Q: An arginine stands out at this site on an acyl dehydratase from Actinomycetes, pairing with both a glutamate and an aspartate of a 74-residue minibinder.

The target is: MSDSLPTPGIGVFTRTLYFEDVPLQQVFTTSGRTITEADVTSFAGLSGDYNMLHVDEDFASKTAFGGRIAHGLLILSIASGLTTRLPVLTALQPSLLGMTSVTCQWPSPTKIGDTLRVDLTFESAKLTRSGSRGIVTERRVARAQDGRIVLDSHWDLLVARRPENLT

The starting binder is: SDFKAMPPAEKIAALAAKQRLRIKDGNGDIVQDEPAPDLPFFLGPALNGDPPALDKLLDELHEDFDEIDADRDR

Structure prediction before any mutation:
Amino acid sequence: MSDSLPTPGIGVFTRTLYFEDVPLQQVFTTSGRTITEADVTSFAGLSGDYNMLHVDEDFASKTAFGGRIAHGLLILSIASGLTTRLPVLTALQPSLLGMTSVTCQWPSPTKIGDTLRVDLTFESAKLTRSGSRGIVTERRVARAQDGRIVLDSHWDLLVARRPENLT
Amino acid sequence: SDFKAMPPAEKIAALAAKQRLRIKDGNGDIVQDEPAPDLPFFLGPALNGDPPALDKLLDELHEDFDEIDADRDR
């Protein structure tokens, strides 16, 4: 009998995904999340990062940014949180052995009032040299409502292979 | 030091310390490369095993982390 995985998409990830099941090259998009003044002010307090670009509207409005911008690390944190609500990552989590690295850049600033969505793609999957585990690389791209990329990141995962007692 | 000789708790801490946050500039060059021990480190399948199975998995992950980092840096 065939135990093929459901087509990825609308809420169909109800079984554990293993390395062999990772849906390569498919894009998964989160819900939107508007960045508020409260977010930026709270993160300044939490992080201690009170750079004038984040907290002084009079100063920031006179820069090329035209107003306050969010901290890059706040955007990474919010984007990570958005992806936790994707069913594909919930299904992968029991097989996730570890995340070894995150590589980030912020091509455009995020303004207060921007609404972000994250596109997650599993870009590559290969076995470790021993063949005992899988290495999966995710790309996570946060975009504002106008198409600006505000975060471009790559996440490296070690993922368990399907146990031999499953087919 | 000798990773295999560590107790499992120390192995877990050593592996967490190998997790990296890297920041690229506009040219694609890495300008910051810091330890990121707070990245998720899950042992889901191993948690159903007994202590020797966990210890063996930690040794194998140690080798796997080094392999991934070497490939990424190139």
């Amino acid at each position: 009998m065939s135990d093929s995985l459901p087509t990825p998409g609308i809420g169909v990830f109800t079984r554990t995904l293993y390395f062999e099941d990772v849906p390569l090259q498919q894009v998964f998009t989160t819900s939107g999340r508007t960045i508020t003044e409260a977010d930026v002010t709270s993160f300044a307090g939490l992080s201690g990062d009170y750079n004038m670009l984040h907290v002084d509207e009079d100063f920031a409005s006179k820069t090329a940014f035209g107003g306050r911008i969010a901290h890059g690390l706040l955007i990474l944190s919010i984007a990570s949180g958005l992806t936790t609500r994707l069913p594909v990552l919930t299904a992968l989590q029991p097989s996730l052995l570890g995340m070894t690295s995150v590589t980030c850049q912020w091509p455009s600033p995020t303004k207060i009032g921007d609404t972000l969505r994250v596109d997650l793609t599993f870009e590559s999957a290969k076995l470790t040299r021993s063949g005992s585990r899988g290495i999966v690389t995710e790309r996570r791209v946060a975009r504002a409502q106008d198409g600006r990329i505000v975060l471009d990141s790559h996440w490296d995962l070690l993922v368990a292979r399907r146990p031999e007692n499953l087919t | 030091s000798d990773f295999k000789a560590m107790p499992p708790a120390e192995k877990i801490a050593a592996l967490a310390a190998k997790q990296r946050l890297r920041i690229k500039d506009g040219n694609g060059d890495i300008v910051q490369d810091e330890p990121a021990p707070d990245l998720p480190f899950f042992l889901g399948p191993a948690l159903n095993g007994d202590p020797p199975a966990l210890d063996k998995l930690l040794d194998e992950l140690h080798e796997d982390f080094d392999e991934i980092d070497a490939d990424r840096d190139r």

How do they fit together?

A: The structures and outcomes here are all predictions, with no affinity measurements to back them. That arginine is target Arg133, met by Glu60 and Asp64 on the binder's second helix. The binder's first strand pairs with the backbone of target Thr100, Val102 and Cys104, and a binder loop runs along target Pro94 to Met99. Every residue discussed from number 80 upward is the target's, and the rest are the binder's.

Q: Each variant is built from, and compared with, the best design so far. What comes of Pro45Ser with Asp64Asn?

A: A predicted loss. Originally, loop residue Pro45 rests against target Pro94 and Leu97, while Asp64 contacts Thr128 and Leu158 besides pairing with Arg133. Removing that charge may hurt, but the variant cannot be placed reliably, and either replacement could be responsible.

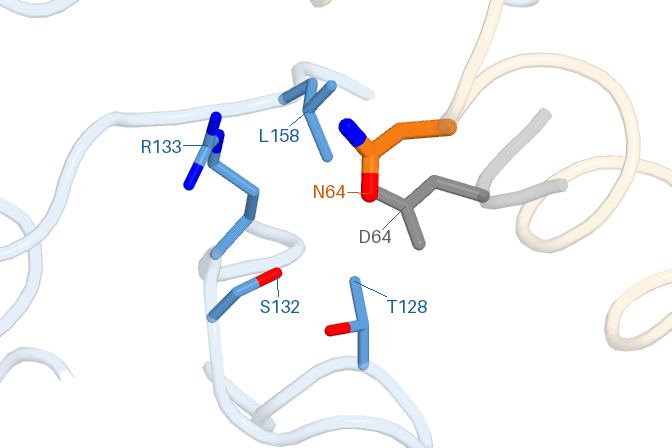
Asp64Asn near target Thr128, Ser132, Arg133 and Leu158, with the old side chain gray, the new one orange and target residues blue. Only one of the repeated predictions is pictured each time, with dashes for its possible hydrogen bonds; the text goes by what most predictions agree on, which may be fewer bonds.

Q: And Leu21Ile with Phe42Met?

A: The calculation finds little difference, so the starting design stays. Either side chain at strand position 21 touches target Val102. In the loop, Met42 keeps phenylalanine's contact with Leu96 and adds Gln93, but lacks its backbone hydrogen bond to Leu97.

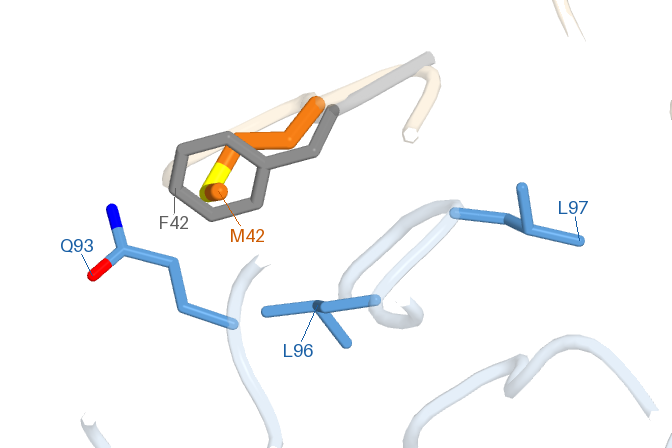
Phe42Met beside target Gln93, Leu96 and Leu97.

Q: What about Lys24Gln and Phe65His?

A: The pair is disfavored by the calculation. Lys24 lies against target Thr103 and Gln105 and pairs with the Cys104 backbone; Phe65, on the second helix, covers Thr100 and Leu158. The more polar histidine may suit that patch poorly, though no dependable structure shows the new contacts.

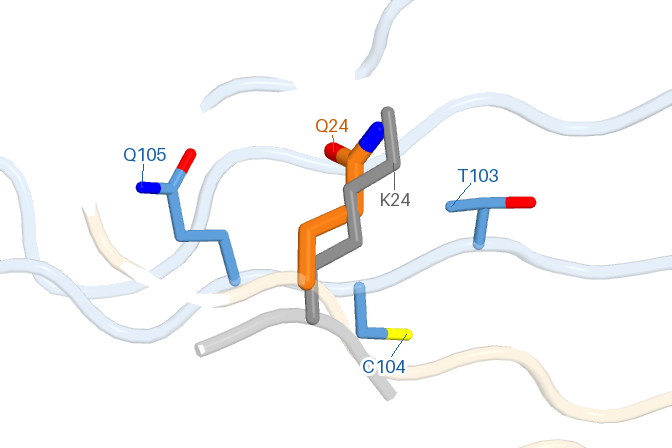
Lys24Gln with target Thr103, Cys104 and Gln105.

Q: How do Lys24Arg, Pro45Val and Ile68Asp fare?

A: This variant is much less likely to bind, by the model, and its placement is uncertain. Alongside the strand and loop changes, it puts a charge where Ile68 nestles among target Thr100, Ile135 and Leu158. Burying a carboxylate is usually costly, making that a plausible but unisolated cause.

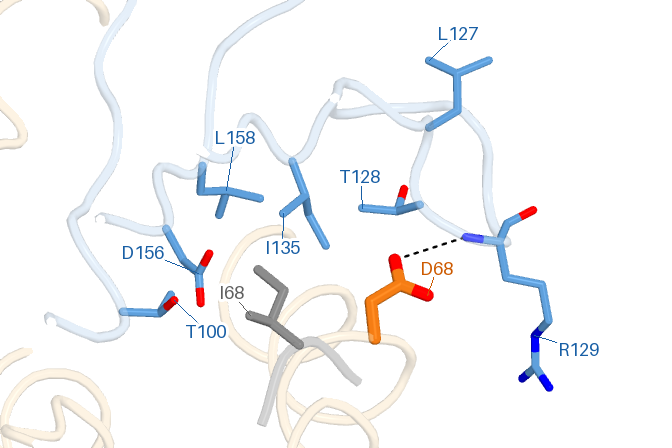
Ile68Asp amid target residues including Thr100, Ile135, Asp156 and Leu158.

Q: What of Lys18Arg with Pro45Asp?

A: The modelled interface improves, and this becomes the best design so far. Position 18, on the first helix, only grazes target Thr100 before and after. Asp45 gives up proline's contacts without forming stable new ones. Binder Gln19 trades its hydrogen bond to target Met99 for packing, while Glu60 and Phe65 lose some packing. These contacts do not explain the gain.

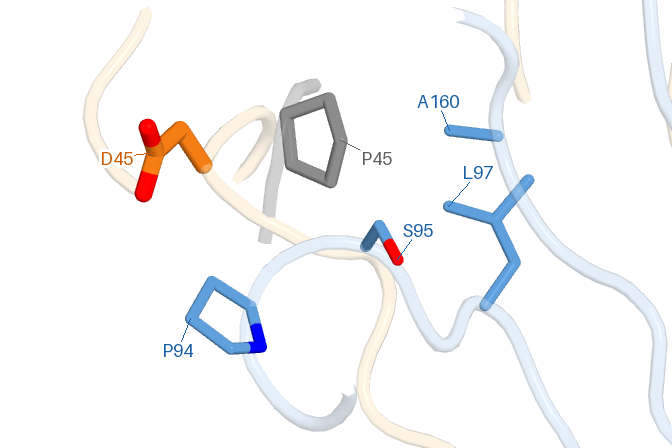
Pro45Asp near target Pro94, Ser95, Leu97 and Ala160.

Q: And Arg20Gln with Lys24Glu?

A: They bring a predicted loss and are dropped. Both strand positions keep their backbone hydrogen bonds, but position 20 loses touch with target Ser101, and position 24 with Gln105. Long, positive side chains may add something beyond the strand pairing.

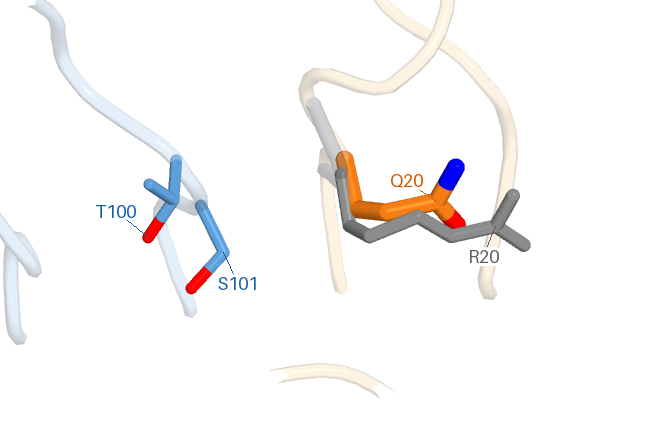
Arg20Gln beside target Thr100 and Ser101.

Q: What happens with Phe42Gly and Glu60Leu?

A: The calculation strongly disfavors them and settles on no trustworthy arrangement. Phe42 normally leans on target Leu96 and bonds to the Leu97 backbone, while Glu60 forms a salt bridge with Arg133. Glycine removes the ring and may loosen the loop, and leucine cannot pair with a charge.

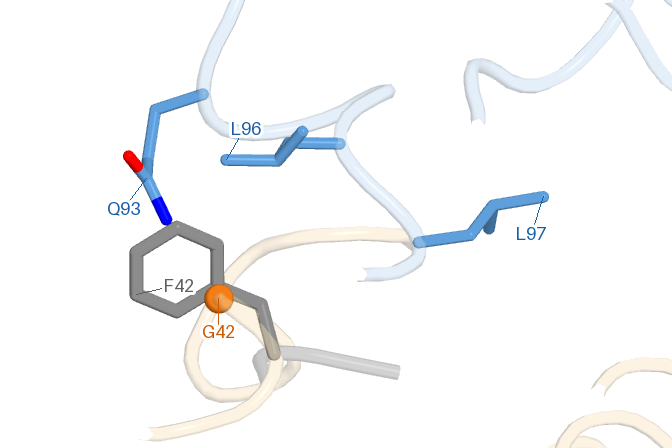
Phe42Gly with target Gln93, Leu96 and Leu97.

Q: How about Leu61Ile and Ile68Met?

A: A predicted gain, so both are carried forward. On the second helix, position 61 shifts from target Leu97 to Leu158. Met68 retains isoleucine's contacts with Thr100, Ile135 and Leu158 and also reaches Asp156 and Leu157. A longer, flexible nonpolar chain may fill this surface better, although the replacements are not separated. Elsewhere, binder Leu39, Asp45 and Asp64 gain packing, while Leu21 and Pro40 lose some.

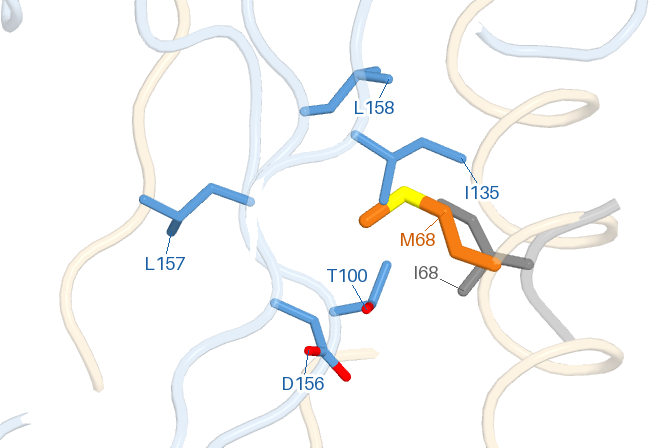
Ile68Met among target Thr100, Ile135, Asp156, Leu157 and Leu158.

Q: What do Ala16Gln, Asp25Asn and Asn48Gln do?

A: The modelled interface deteriorates, and none is kept. Helix position 16 and loop position 48 have no lasting target contact in either form, and loop position 25 still just brushes Gln105. Contacts around target Met99 to Val102 reshuffle, without revealing a clear cause.

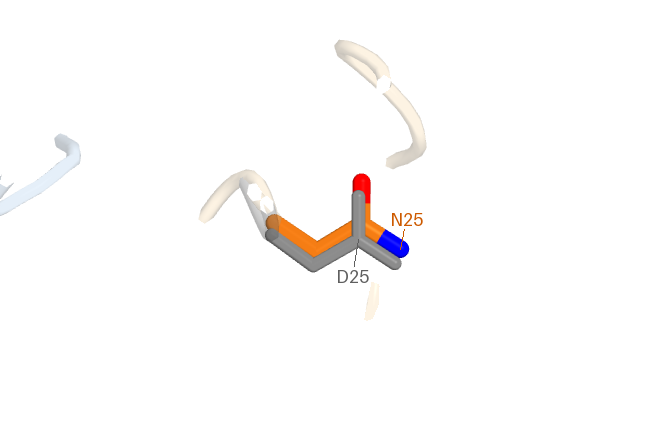
Asp25Asn, with no target residue near enough to draw.

Q: And Glu34Ile, Gly49Leu and His62Ser?

A: This variant is favored by the calculation and becomes the best design so far. The positions lie in the second strand, a loop and the second helix, respectively, and none steadily touches the target before or after. Binder Phe42 gains a backbone hydrogen bond with target Gly98, so the benefit may be indirect, through the binder's shape.

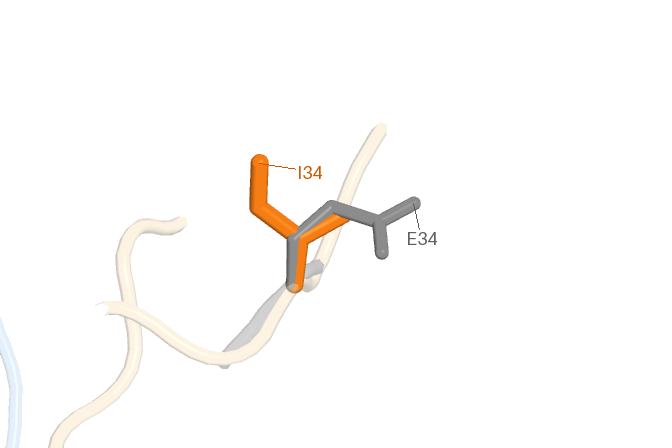
Glu34Ile, with no target residue within drawing distance.

Q: What about Glu60Ala, Glu67Lys and Arg72Lys?

A: A large predicted loss, with no reliable binding geometry. Beforehand, Glu60 pairs with target Arg133, Glu67 lies against Thr128 and Arg129 and hydrogen-bonds to the latter's backbone, and Arg72 touches Ser101. Stripping negative charge from a helix facing arginines, and adding a lysine there, probably spoils the electrostatic match.

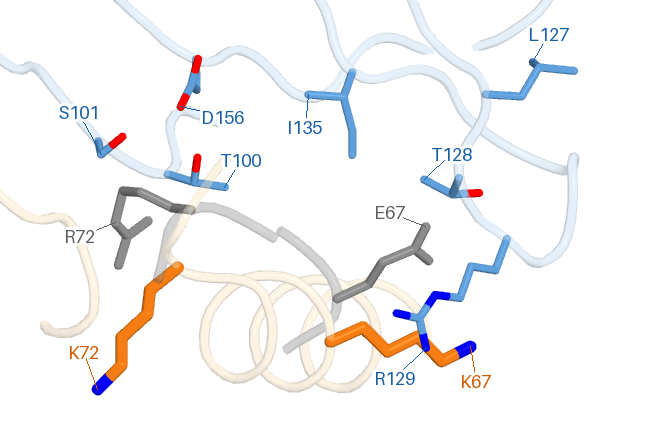
Glu67Lys and Arg72Lys near target residues including Ser101, Thr128, Arg129 and Asp156.

Q: How does Phe41Ile with Glu67Asp fare?

A: Binding becomes far less likely, by the model. Loop residue Phe41 sits on target Gly98, whereas isoleucine only skims Leu97 and Met99. Asp67 keeps the hydrogen bond and packing with Arg129 but loses Thr128. Both smaller side chains may simply fall short.

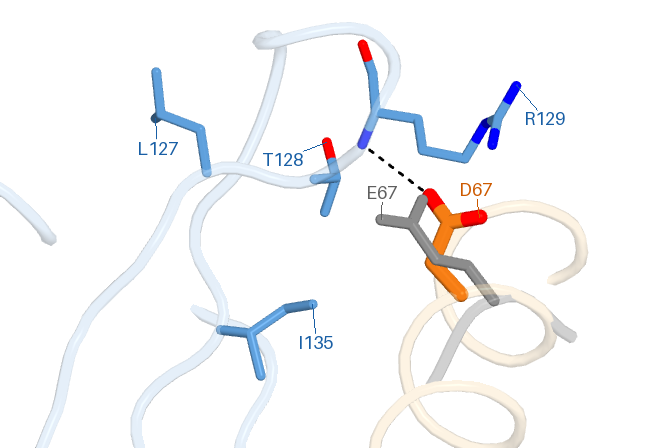
Glu67Asp beside target Leu127, Thr128, Arg129 and Ile135.

Q: And Lys24Arg with Glu67Asp?

A: The modelled interface deteriorates sharply. Arg24 preserves lysine's contacts. Asp67 forms a salt bridge with target Arg129 but loses the backbone hydrogen bond and Thr128, and binder Leu39 parts from target Met99. Suspicion falls on the recurring Glu67Asp, suggesting that charge alone is insufficient there.

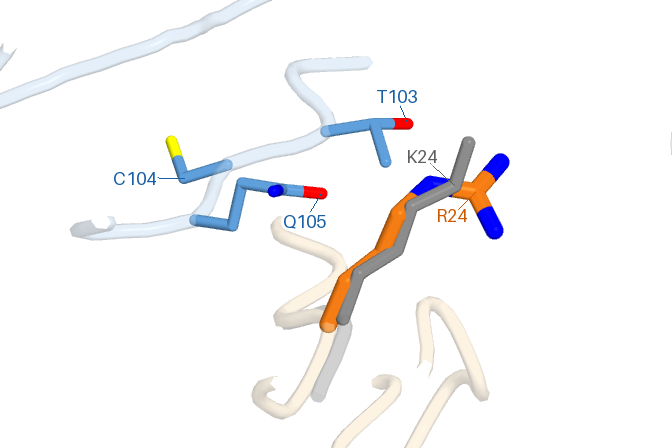
Lys24Arg alongside target Thr103, Cys104 and Gln105.

Q: What comes of Gln19Lys, Pro40Arg and Phe41Gln?

A: They are heavily disfavored by the calculation. Among these loop residues, Gln19 contacts target Met99, Pro40 grazes Ser80, Met99 and Trp155, and Phe41 covers Gly98. Charged and polar replacements may suit this largely nonpolar stretch badly, but their positions are too uncertain to tell.

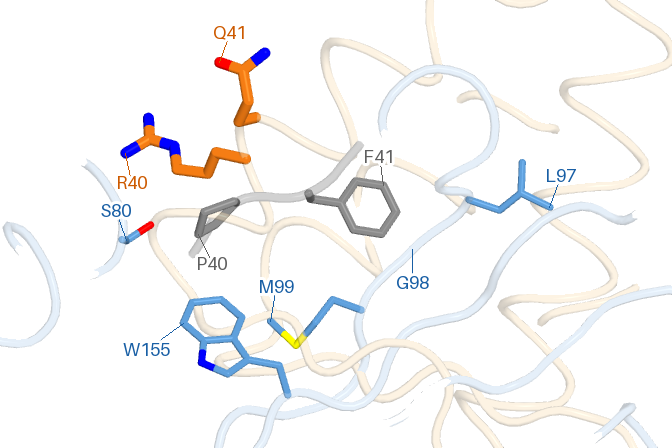
Phe41Gln and Pro40Arg, laid onto the earlier design's pose, with target Ser80, Leu97, Gly98, Met99 and Trp155.

Q: What about Ile23Val with Glu67Tyr?

A: The predicted loss is large. Val23, on the first strand, still meets target Trp106. Tyr67 keeps Thr128 and Arg129 and adds Ile135, but lacks glutamate's charge and its hydrogen bond to the Arg129 backbone. Binder Leu21 and Pro40 regain packing, while Phe42 and Phe65 lose their hold on target Gly98, and Phe65 on Leu158. Extra bulk apparently does not compensate.

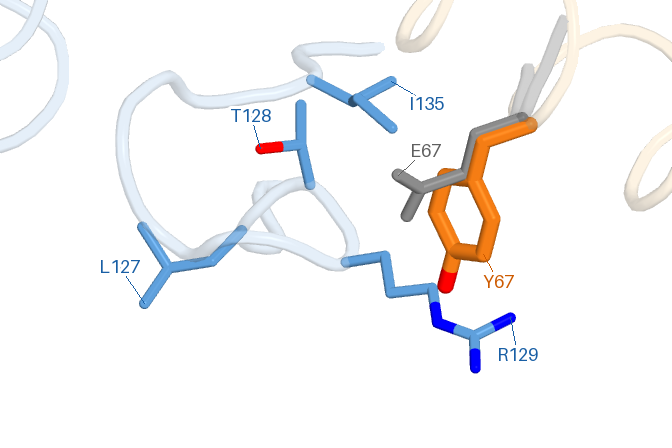
Glu67Tyr with target Leu127, Thr128, Arg129 and Ile135.

Q: Which design is best overall?

A: The one carrying Lys18Arg, Glu34Ile, Pro45Asp, Gly49Leu, Leu61Ile, His62Ser and Ile68Met. It has a confidently modelled interface and is much more likely to bind than the start, by the model.

Its sequence is: SDFKAMPPAEKIAALAARQRLRIKDGNGDIVQDIPAPDLPFFLGDALNLDPPALDKLLDEISEDFDEMDADRDR

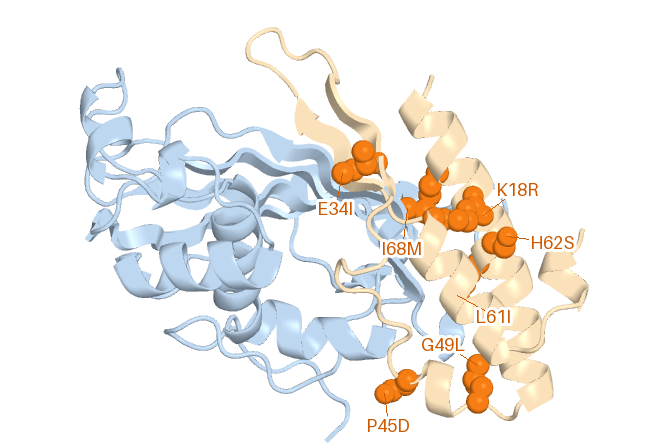
The whole final complex, with the target pale blue, the binder pale orange and side chains that differ from the start as orange spheres.

Q: So what does this target want from a binder?

A: The predictions favor a strand at binder positions 20 to 24 paired with target Thr100 to Cys104, retaining Arg20 and Lys24. In the loop, they favor large nonpolar side chains: Phe41 over target Gly98, and phenylalanine or methionine at 42 against Leu96. On the second helix, they favor nonpolar Ile61, Phe65 and Met68 around target Leu158, bordered by acidic residues: Glu60 and Asp64 for Arg133, Asp71 for Lys126, and Glu67 for Thr128 and Arg129.

Since replacements always come in groups, these individual preferences are inferences. The most consistent is to keep glutamate at 67, as every variant altering it shows a large predicted loss. The predictions also argue against neutralizing the acids facing Arg133, shrinking the loop's aromatic residues drastically, or putting polar side chains at 65 and 68.